# Designing a nanobody against a lipoyl-binding domain

The target is a lipoyl-binding domain-containing protein.

Target sequence: MAEEVHAEIVASVLEVLVKKGDAIAAGDTIVLLESMKMEIPVLAEVAGTIGDVSVSVGDVIQAGDLIAVIDD

Starting nanobody, numbered sequentially: QVQLQESGGGLVQPGGSLRLSCAASGFADSNPTMYWVRQAPEKGLEWVSTIKDSGGTTYYKDSVKGRFTVSRDNAKNTLYLQMNSLKPEDAAQYYCAALDITEYGPDLYRGQGTQVTVSS

Modelled complex:
């Protein structure tokens, strides 16, 4: 089963901390976003393997946009 | 209208403790995700902690894990940050922020902040 990780806010992407194939644990940071000048991390809520990363540093993303997929 | 008001800041010695409060009102979402962020002089707004699922789920920046505890009182709509073993590096203006999910989409709000000063 794949778990899709979606943006919850309008933000720009400051850092992408994962790549396809990375093992990830719950609580690990997937990306660091900036909104209203605040750094807001997007954290994994499940453990698994990163199957896809849909954003890049510098992107402006909207609420609902896909950020990453966690396989397992 | 959404309102966030922080309090509880002050001056403490290294190793001391403070408890910050954030009174929240006016949200459409009864269980908004809430955050603590902080800003040291000439720095950006740094994430400190997240609380979601009505307090069931918490996350912390690595440098504060084990020293800070985020919690909320859902009946009072109040967010707390218990800060123990304070270090000079923790001195900053601390803000609470909240993500309100409305019928028109999510809105992110931030309060005015409360100052924490750590000095001997």
């Amino acid at each position: 089963m794949a778990e899709e990780v979606h943006a919850e806010i309008v933000a720009s992407v400051l850092e992408v901390l994962v790549k396809k194939g990375d093992a990830i644990a719950a609580g690990d940071t997937i990306v660091l976003l900036e909104s209203m000048k605040m750094e807001i991390p997007v954290l994994a809520e499940v453990a698994g393997t990163i199957g896809d990363v849909s954003v890049s540093v510098g992107d402006v993303i909207q609420a609902g946009d896909l950020i990453a997929v966690i396989d397992d | 209208q959404v309102q966030l008001q922080e309090s509880g800041g002050g001056l403490v010695q290294p190793g001391g403790s403070l408890r910050l409060s954030c009174a929240a009102s006016g949200f459409a979402d009864s269980n908004p995700t809430m955050y603590w962020v902080r800003q040291a002089p000439e720095k950006g707004l740094e994430w400190v902690s997240t609380i979601k699922d009505s307090g069931g789920t918490t996350y912390y920046k690595d440098s504060v894990k084990g020293r800070f505890t985020v919690s909320r009182d859902n009946a009072k709509n109040t967010l707390y940050l218990q800060m123990n073993s304070l270090k000079p590096e923790d001195a900053a203006q601390y803000y609470c922020a909240a993500l309100d999910i409305t019928e028109y989409g999510p809105d992110l709000y931030r309060g005015q902040g409360t100052q924490v000063t750590v000095s001997s």

All structures and outcomes here are computed predictions, not laboratory measurements.

## Candidate 1

Problem: Binder Y35 rests on target I40, L99 on target I9, and L108 on target M36 and M38. What do Y35T, L99V and L108F do together?

Solution: They are predicted to impair binding severely, so the starting design remains the parent. No reliable complex emerges. Shrinking two side chains while enlarging another may spoil the hydrophobic fit.

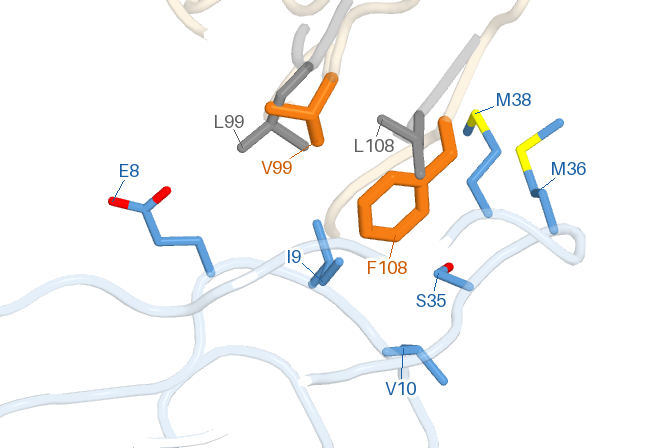
L108F and L99V are overlaid on the parent's pose near target I9, M36 and M38, with old side chains gray, new ones orange and target residues blue. Dashes in these pictures mark polar contacts in a single prediction; the description keeps to bonds found in a majority of the models.

## Candidate 2

Problem: In CDR2, K52 forms salt bridges with target E8 and E45, while CDR3's P106 touches target A63. How do K52R and P106S fare?

Solution: The pair comes out ahead in the prediction and is kept. R52 retains both bridges and lies against target E45, S106 hydrogen-bonds to target E8's backbone, and binder L99 also gains contact with that glutamate. Arginine's broad charged group, serine's hydrogen bond, or both may help.

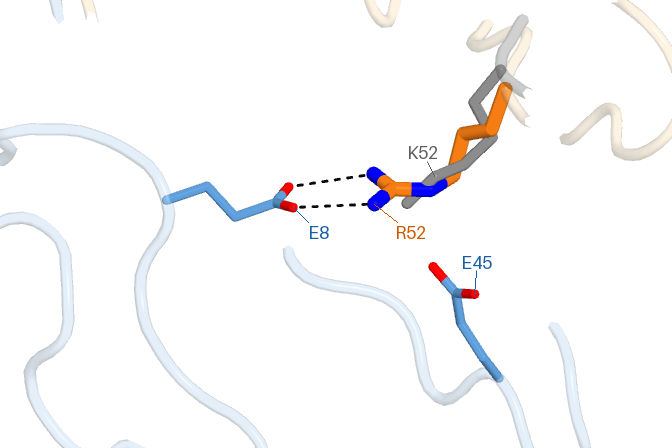
K52R is shown with target E8 and E45.

## Candidate 3

Problem: Binder S106 bonds to target E8's backbone, and L108 meets target S35, M36 and M38. What follows from S106M and L108M?

Solution: The candidate is far inferior by the score, and its placement is uncertain. Methionine lacks serine's hydroxyl and leucine's branching, and either loss could matter.

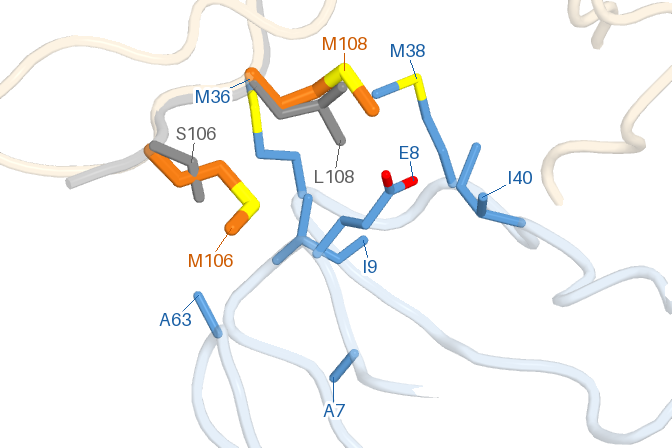
L108M and S106M are overlaid on the parent's pose near target E8, M36 and M38.

## Candidate 4

Problem: Binder S30, T57 and I101 make no lasting target contact. Do S30D, T57P and I101K matter?

Solution: Predicted binding is essentially unchanged, and the parent stays. K101 gains a salt bridge to target E8, so an added contact need not bring a net benefit.

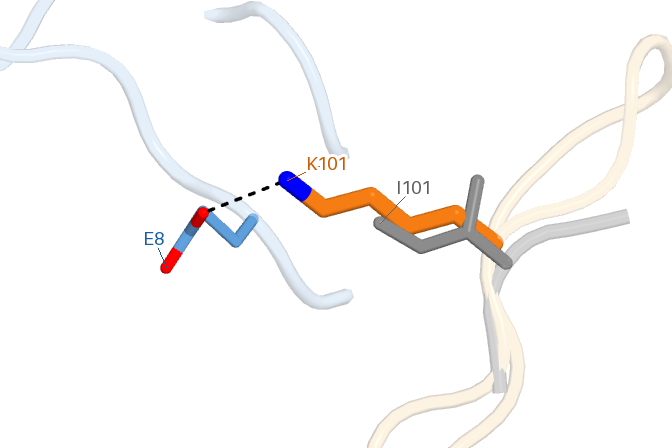
I101K appears beside target E8.

## Candidate 5

Problem: CDR1's A28 has no steady partner, while R52 bridges target E8 and E45. What happens with A28T and R52K?

Solution: The mutations are predicted to diminish binding. T28 finds no partner, and K52 bridges only target E45, suggesting that lysine serves this acidic pair less well.

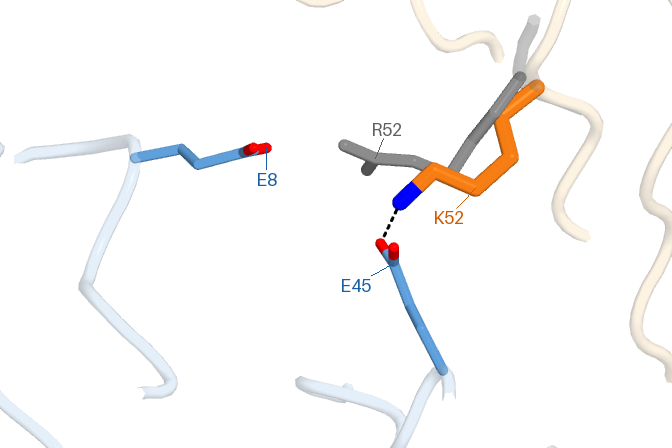
R52K is drawn with target E8 and E45.

## Candidate 6

Problem: Binder R52 pairs with both target glutamates, and Y59 lies on target G27 and L43. How do R52Y and Y59S compare?

Solution: They fall far behind in the prediction, without a dependable binding arrangement. Losing the positive charge, the ring at binder position 59, or both is the likely cause.

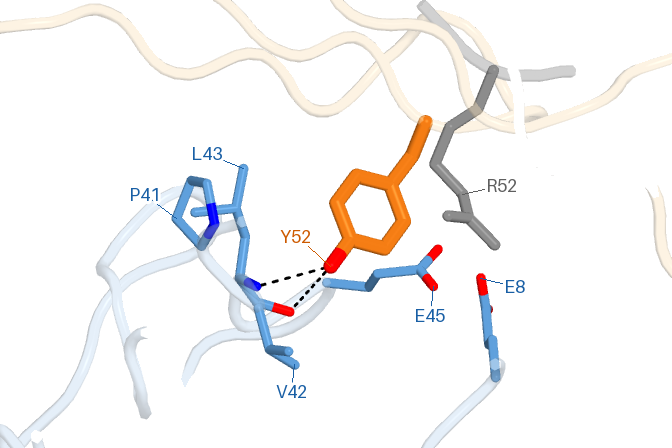
R52Y is shown near target E8, L43 and E45.

## Candidate 7

Problem: Binder L99 touches target E8 and I9, and R52 holds its two salt bridges. What comes of R52E and L99I?

Solution: Predicted binding drops sharply, and no convincing complex forms. E52 would probably repel the target glutamates, though isoleucine's different branching may contribute.

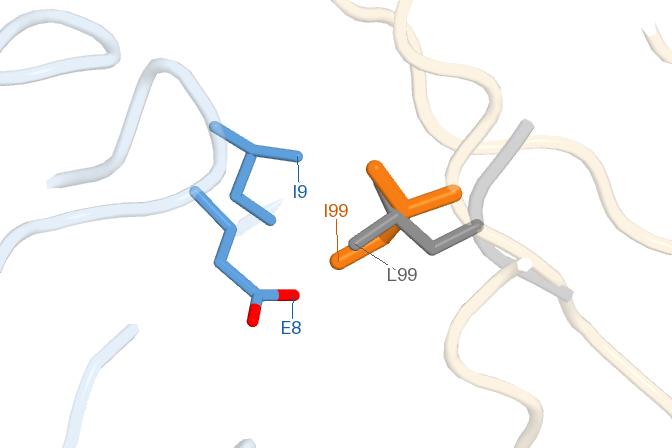
L99I appears with target E8 and I9.

## Candidate 8

Problem: Binder D53 lacks a steady contact but neighbours R52, the partner of target E8 and E45. What about R52K with D53G?

Solution: This candidate is inferior by the score. K52 keeps both bridges but no longer nestles against target E45, and G53 adds no contact. Charge alone may not be enough here.

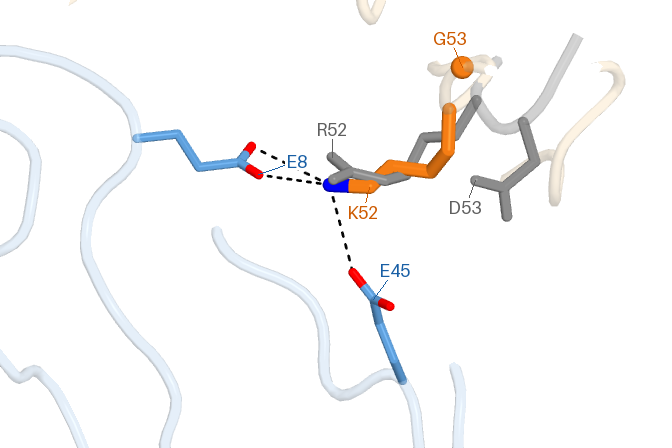
R52K and D53G are shown with target E8 and E45.

## Candidate 9

Problem: Binder Y59 covers target G27 and L43, and CDR3's A97 meets target M38. What do Y59F and A97L do?

Solution: They are predicted to diminish binding greatly, leaving the binder's position unresolved. Leucine may crowd target M38, or the tyrosine hydroxyl may be missed.

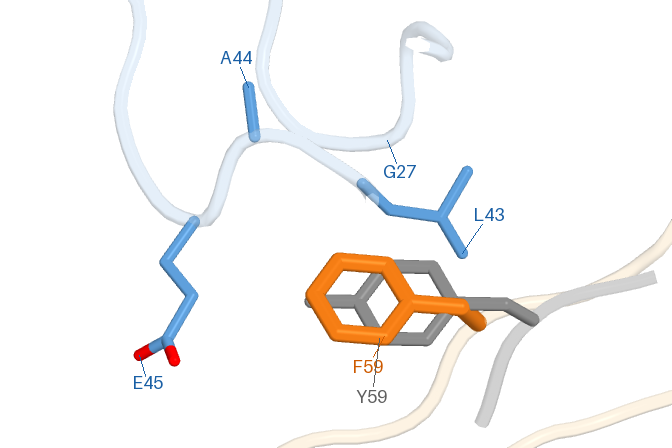
Y59F is drawn near target G27, L43 and E45.

## Candidate 10

Problem: CDR1's Y35 leans on target I40, while CDR3's Y109 only grazes target M36. How do Y35H and Y109W fare?

Solution: The prediction puts them far behind, with no trustworthy geometry. Smaller, more polar histidine may cover target I40 poorly, although the bulky tryptophan could also be responsible.

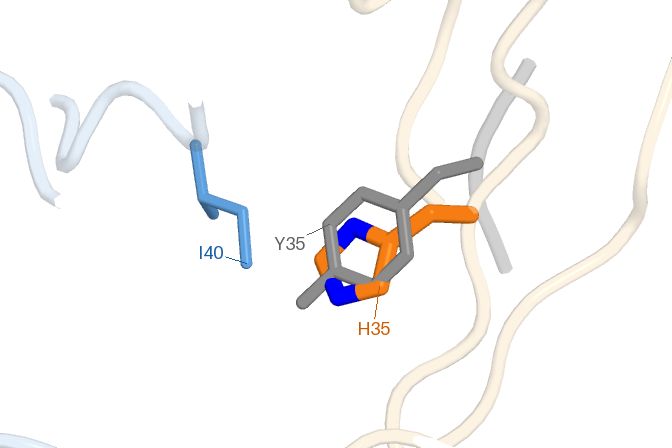
Y35H appears beside target I40.

## Candidate 11

Problem: Binder T57, I101 and G105 have no stable target partners. What results from T57P, I101K and G105S?

Solution: The trio is predicted to boost binding and enters the parent. K101 forms a salt bridge with target E8, P57 brushes target E45, and L108 reaches target I9. Candidate 4 had S30D instead of G105S, so that difference seems to matter, though neither residue holds a target contact.

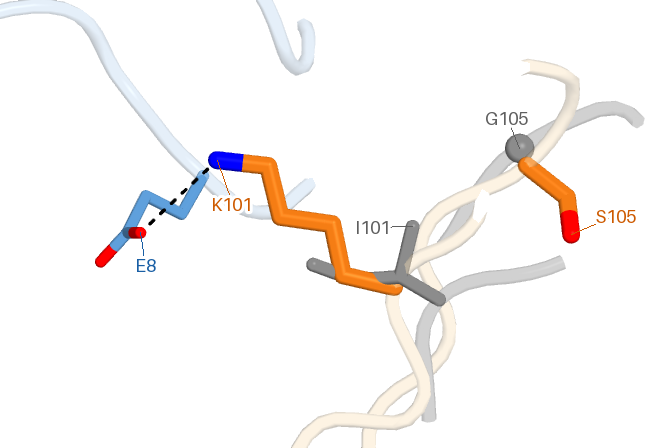
I101K and G105S are shown with target E8.

## Candidate 12

Problem: Neither S30 in CDR1 nor S54 in CDR2 consistently touches the target. What do the charges of S30D and S54K change?

Solution: The candidate is about level by the score and is not kept. Neither new side chain engages the target.

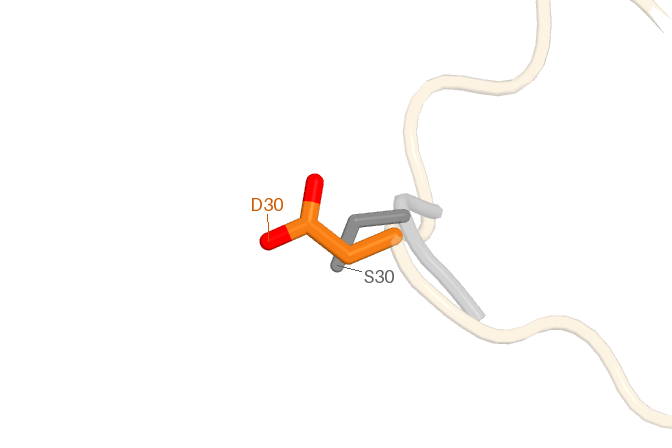
S30D is shown with no target residue close enough to draw.

## Candidate 13

Problem: Binder R52 and K101 form salt bridges with target E8, and S106 bonds to its backbone. What happens with R52K, K101R and S106P?

Solution: They are predicted to impair binding heavily. K52 retains both bridges, but R101 scarcely reaches target E8, and P106 trades the hydrogen bond for contact with target A63. Framework L45 and R110 lose their bonds to the backbones of target E39 and M36, suggesting a wider shift.

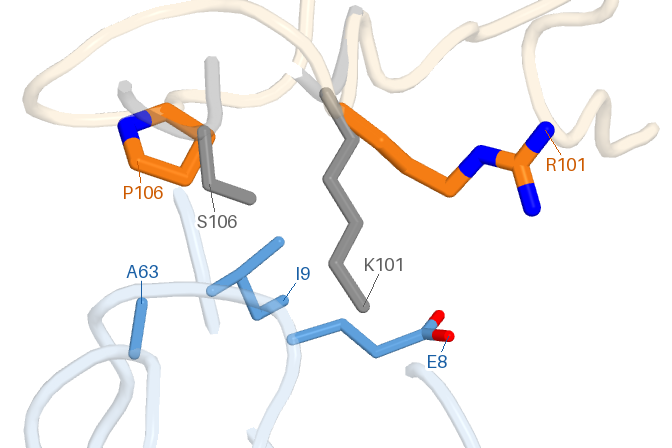
S106P and K101R appear with target E8, I9 and A63.

## Candidate 14

Problem: Binder A28 and D53 make no persistent target contact. How do A28K and D53G compare?

Solution: This candidate is superior by the score and becomes the parent. Neither new residue engages the target, so contacts do not explain the gain. A more positive binder may suit this acidic target.

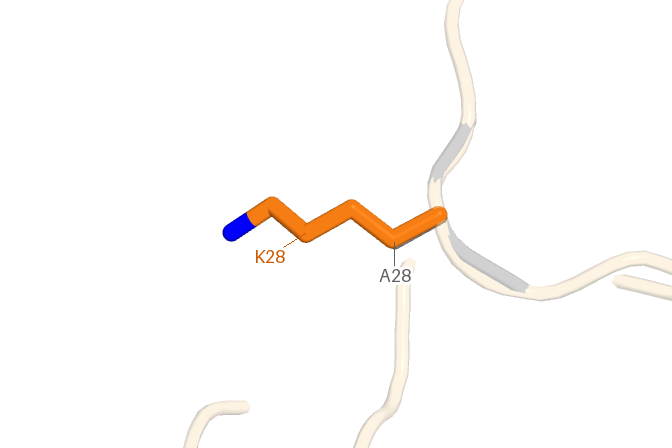
A28K is shown with no target residue in drawing range.

## Candidate 15

Problem: Binder R52 bridges target E8 and E45, while P57 now lacks a steady partner. What follows from R52K and P57I?

Solution: The pair comes out behind in the prediction. Both bridges survive and I57 adds no contact. Binder L99 gains target I9, but Y59 stops resting on target E45, perhaps loosening the fit there.

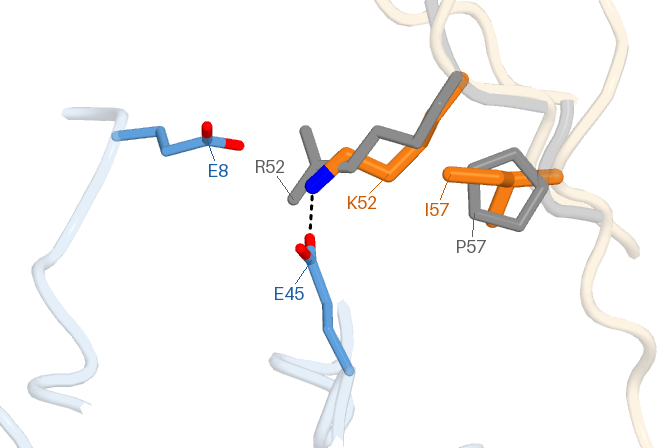
R52K and P57I are drawn with target E8 and E45.

## Candidate 16

Problem: Binder Y59 lies across target G27, L43 and E45, hydrogen-bonding to the last, and S106 bonds to target E8's backbone. What about Y59R and S106L?

Solution: The result is far inferior by the score, with no settled placement. Both hydroxyls and an aromatic ring disappear, and extra positive charge apparently cannot compensate.

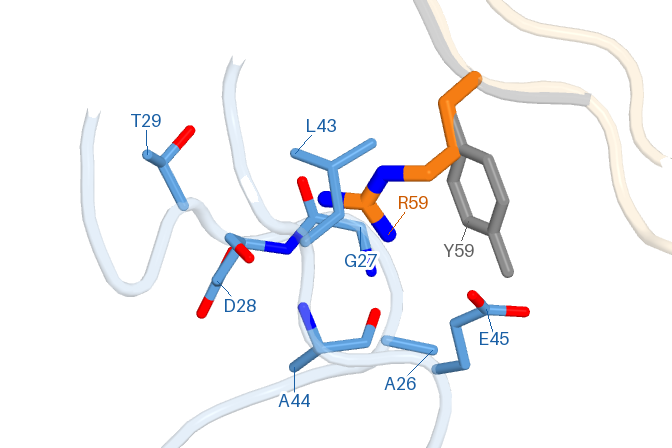
Y59R is overlaid on the parent's pose near target G27, L43 and E45.

## Candidate 17

Problem: Binder R52 pairs with target E8 and E45, and P57 remains unengaged. How do R52K and P57R fare?

Solution: They are predicted to diminish binding. K52 keeps both bridges, and R57 adds a salt bridge to target E45 and a hydrogen bond to its backbone. However, binder Y59 and L108 lose packing against target E45 and I9 respectively, which may outweigh the gains.

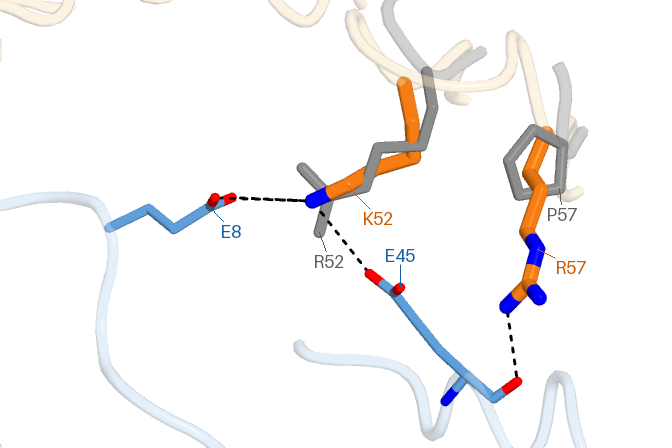
R52K and P57R appear with target E8 and E45.

## Candidate 18

Problem: Binder Y59 spans target G27, L43 and E45, while L108 sits among target I9, M36 and M38. What do Y59R and L108Y do?

Solution: They land far behind in the prediction, and the complex is poorly defined. Tyrosine may be too large or polar for leucine's site, but Y59R could also explain the loss.

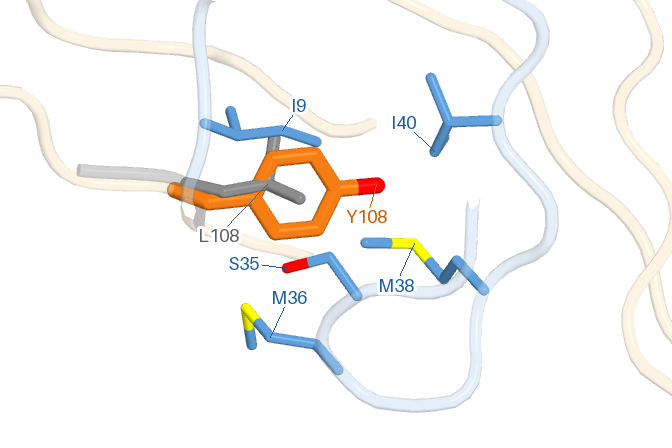
L108Y is overlaid on the parent's pose near target I9, M36 and M38.

## Candidate 19

Problem: Binder Y59 and L108 have those same partners, and S106 bonds to target E8's backbone. What comes of Y59R, S106D and L108W?

Solution: Predicted binding is greatly impaired, and the binder cannot be placed reliably. Besides the loss of tyrosine, aspartate may repel target E8 and tryptophan may crowd the target methionines.

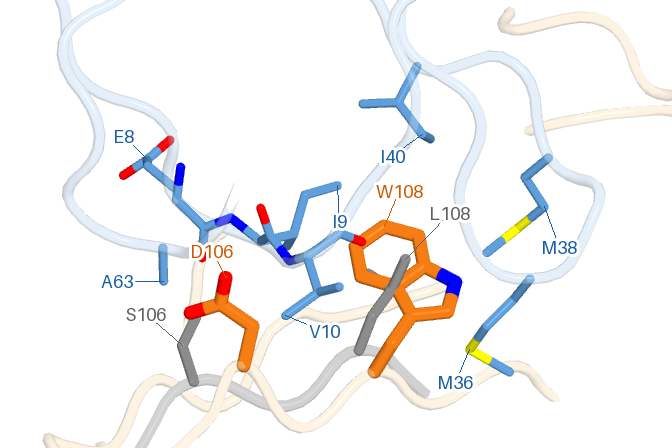
L108W and S106D are overlaid on the parent's pose near target E8, I9, M36 and M38.

## The resulting design and what the predictions favor

Candidate 14 is the best overall, far superior to the start by the score. It carries A28K, K52R, D53G, T57P, I101K, G105S and P106S.

Final sequence: QVQLQESGGGLVQPGGSLRLSCAASGFKDSNPTMYWVRQAPEKGLEWVSTIRGSGGPTYYKDSVKGRFTVSRDNAKNTLYLQMNSLKPEDAAQYYCAALDKTEYSSDLYRGQGTQVTVSS

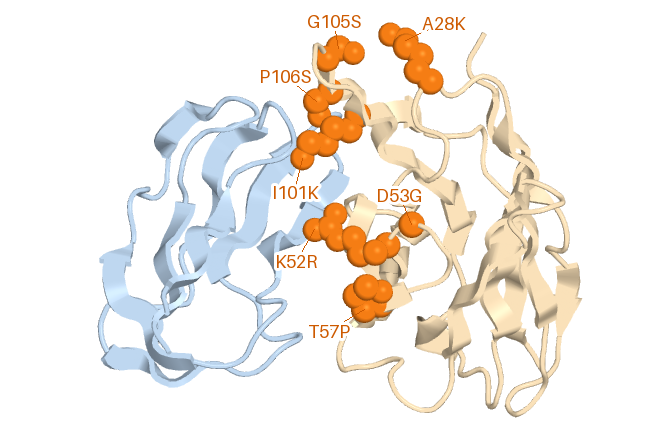
The final complex shows the target in pale blue and the binder in pale orange, with mutated side chains as orange spheres.

The predictions favor preserving the hydrophobic fit: binder Y35 on target I40, small A97 against target M38, L99 beside target E8, and L108 among target I9, M36 and M38. Binder Y59 supplies a ring for target G27 and L43 and a hydrogen bond to target E45. Every candidate altering these positions falls far behind, though always with several mutations at once. Framework V37, L45, W47 and R110, never varied, contact the target stretch from M36 to L43.

Around target E8 and E45, the favored binder has arginine at 52 to bridge both, lysine at 101 for another salt bridge, and small, polar serine at 106 for the backbone hydrogen bond. The predictions argue against replacing R52, even with lysine, putting bulky or acidic residues at 106, or giving up close packing for extra charged contacts.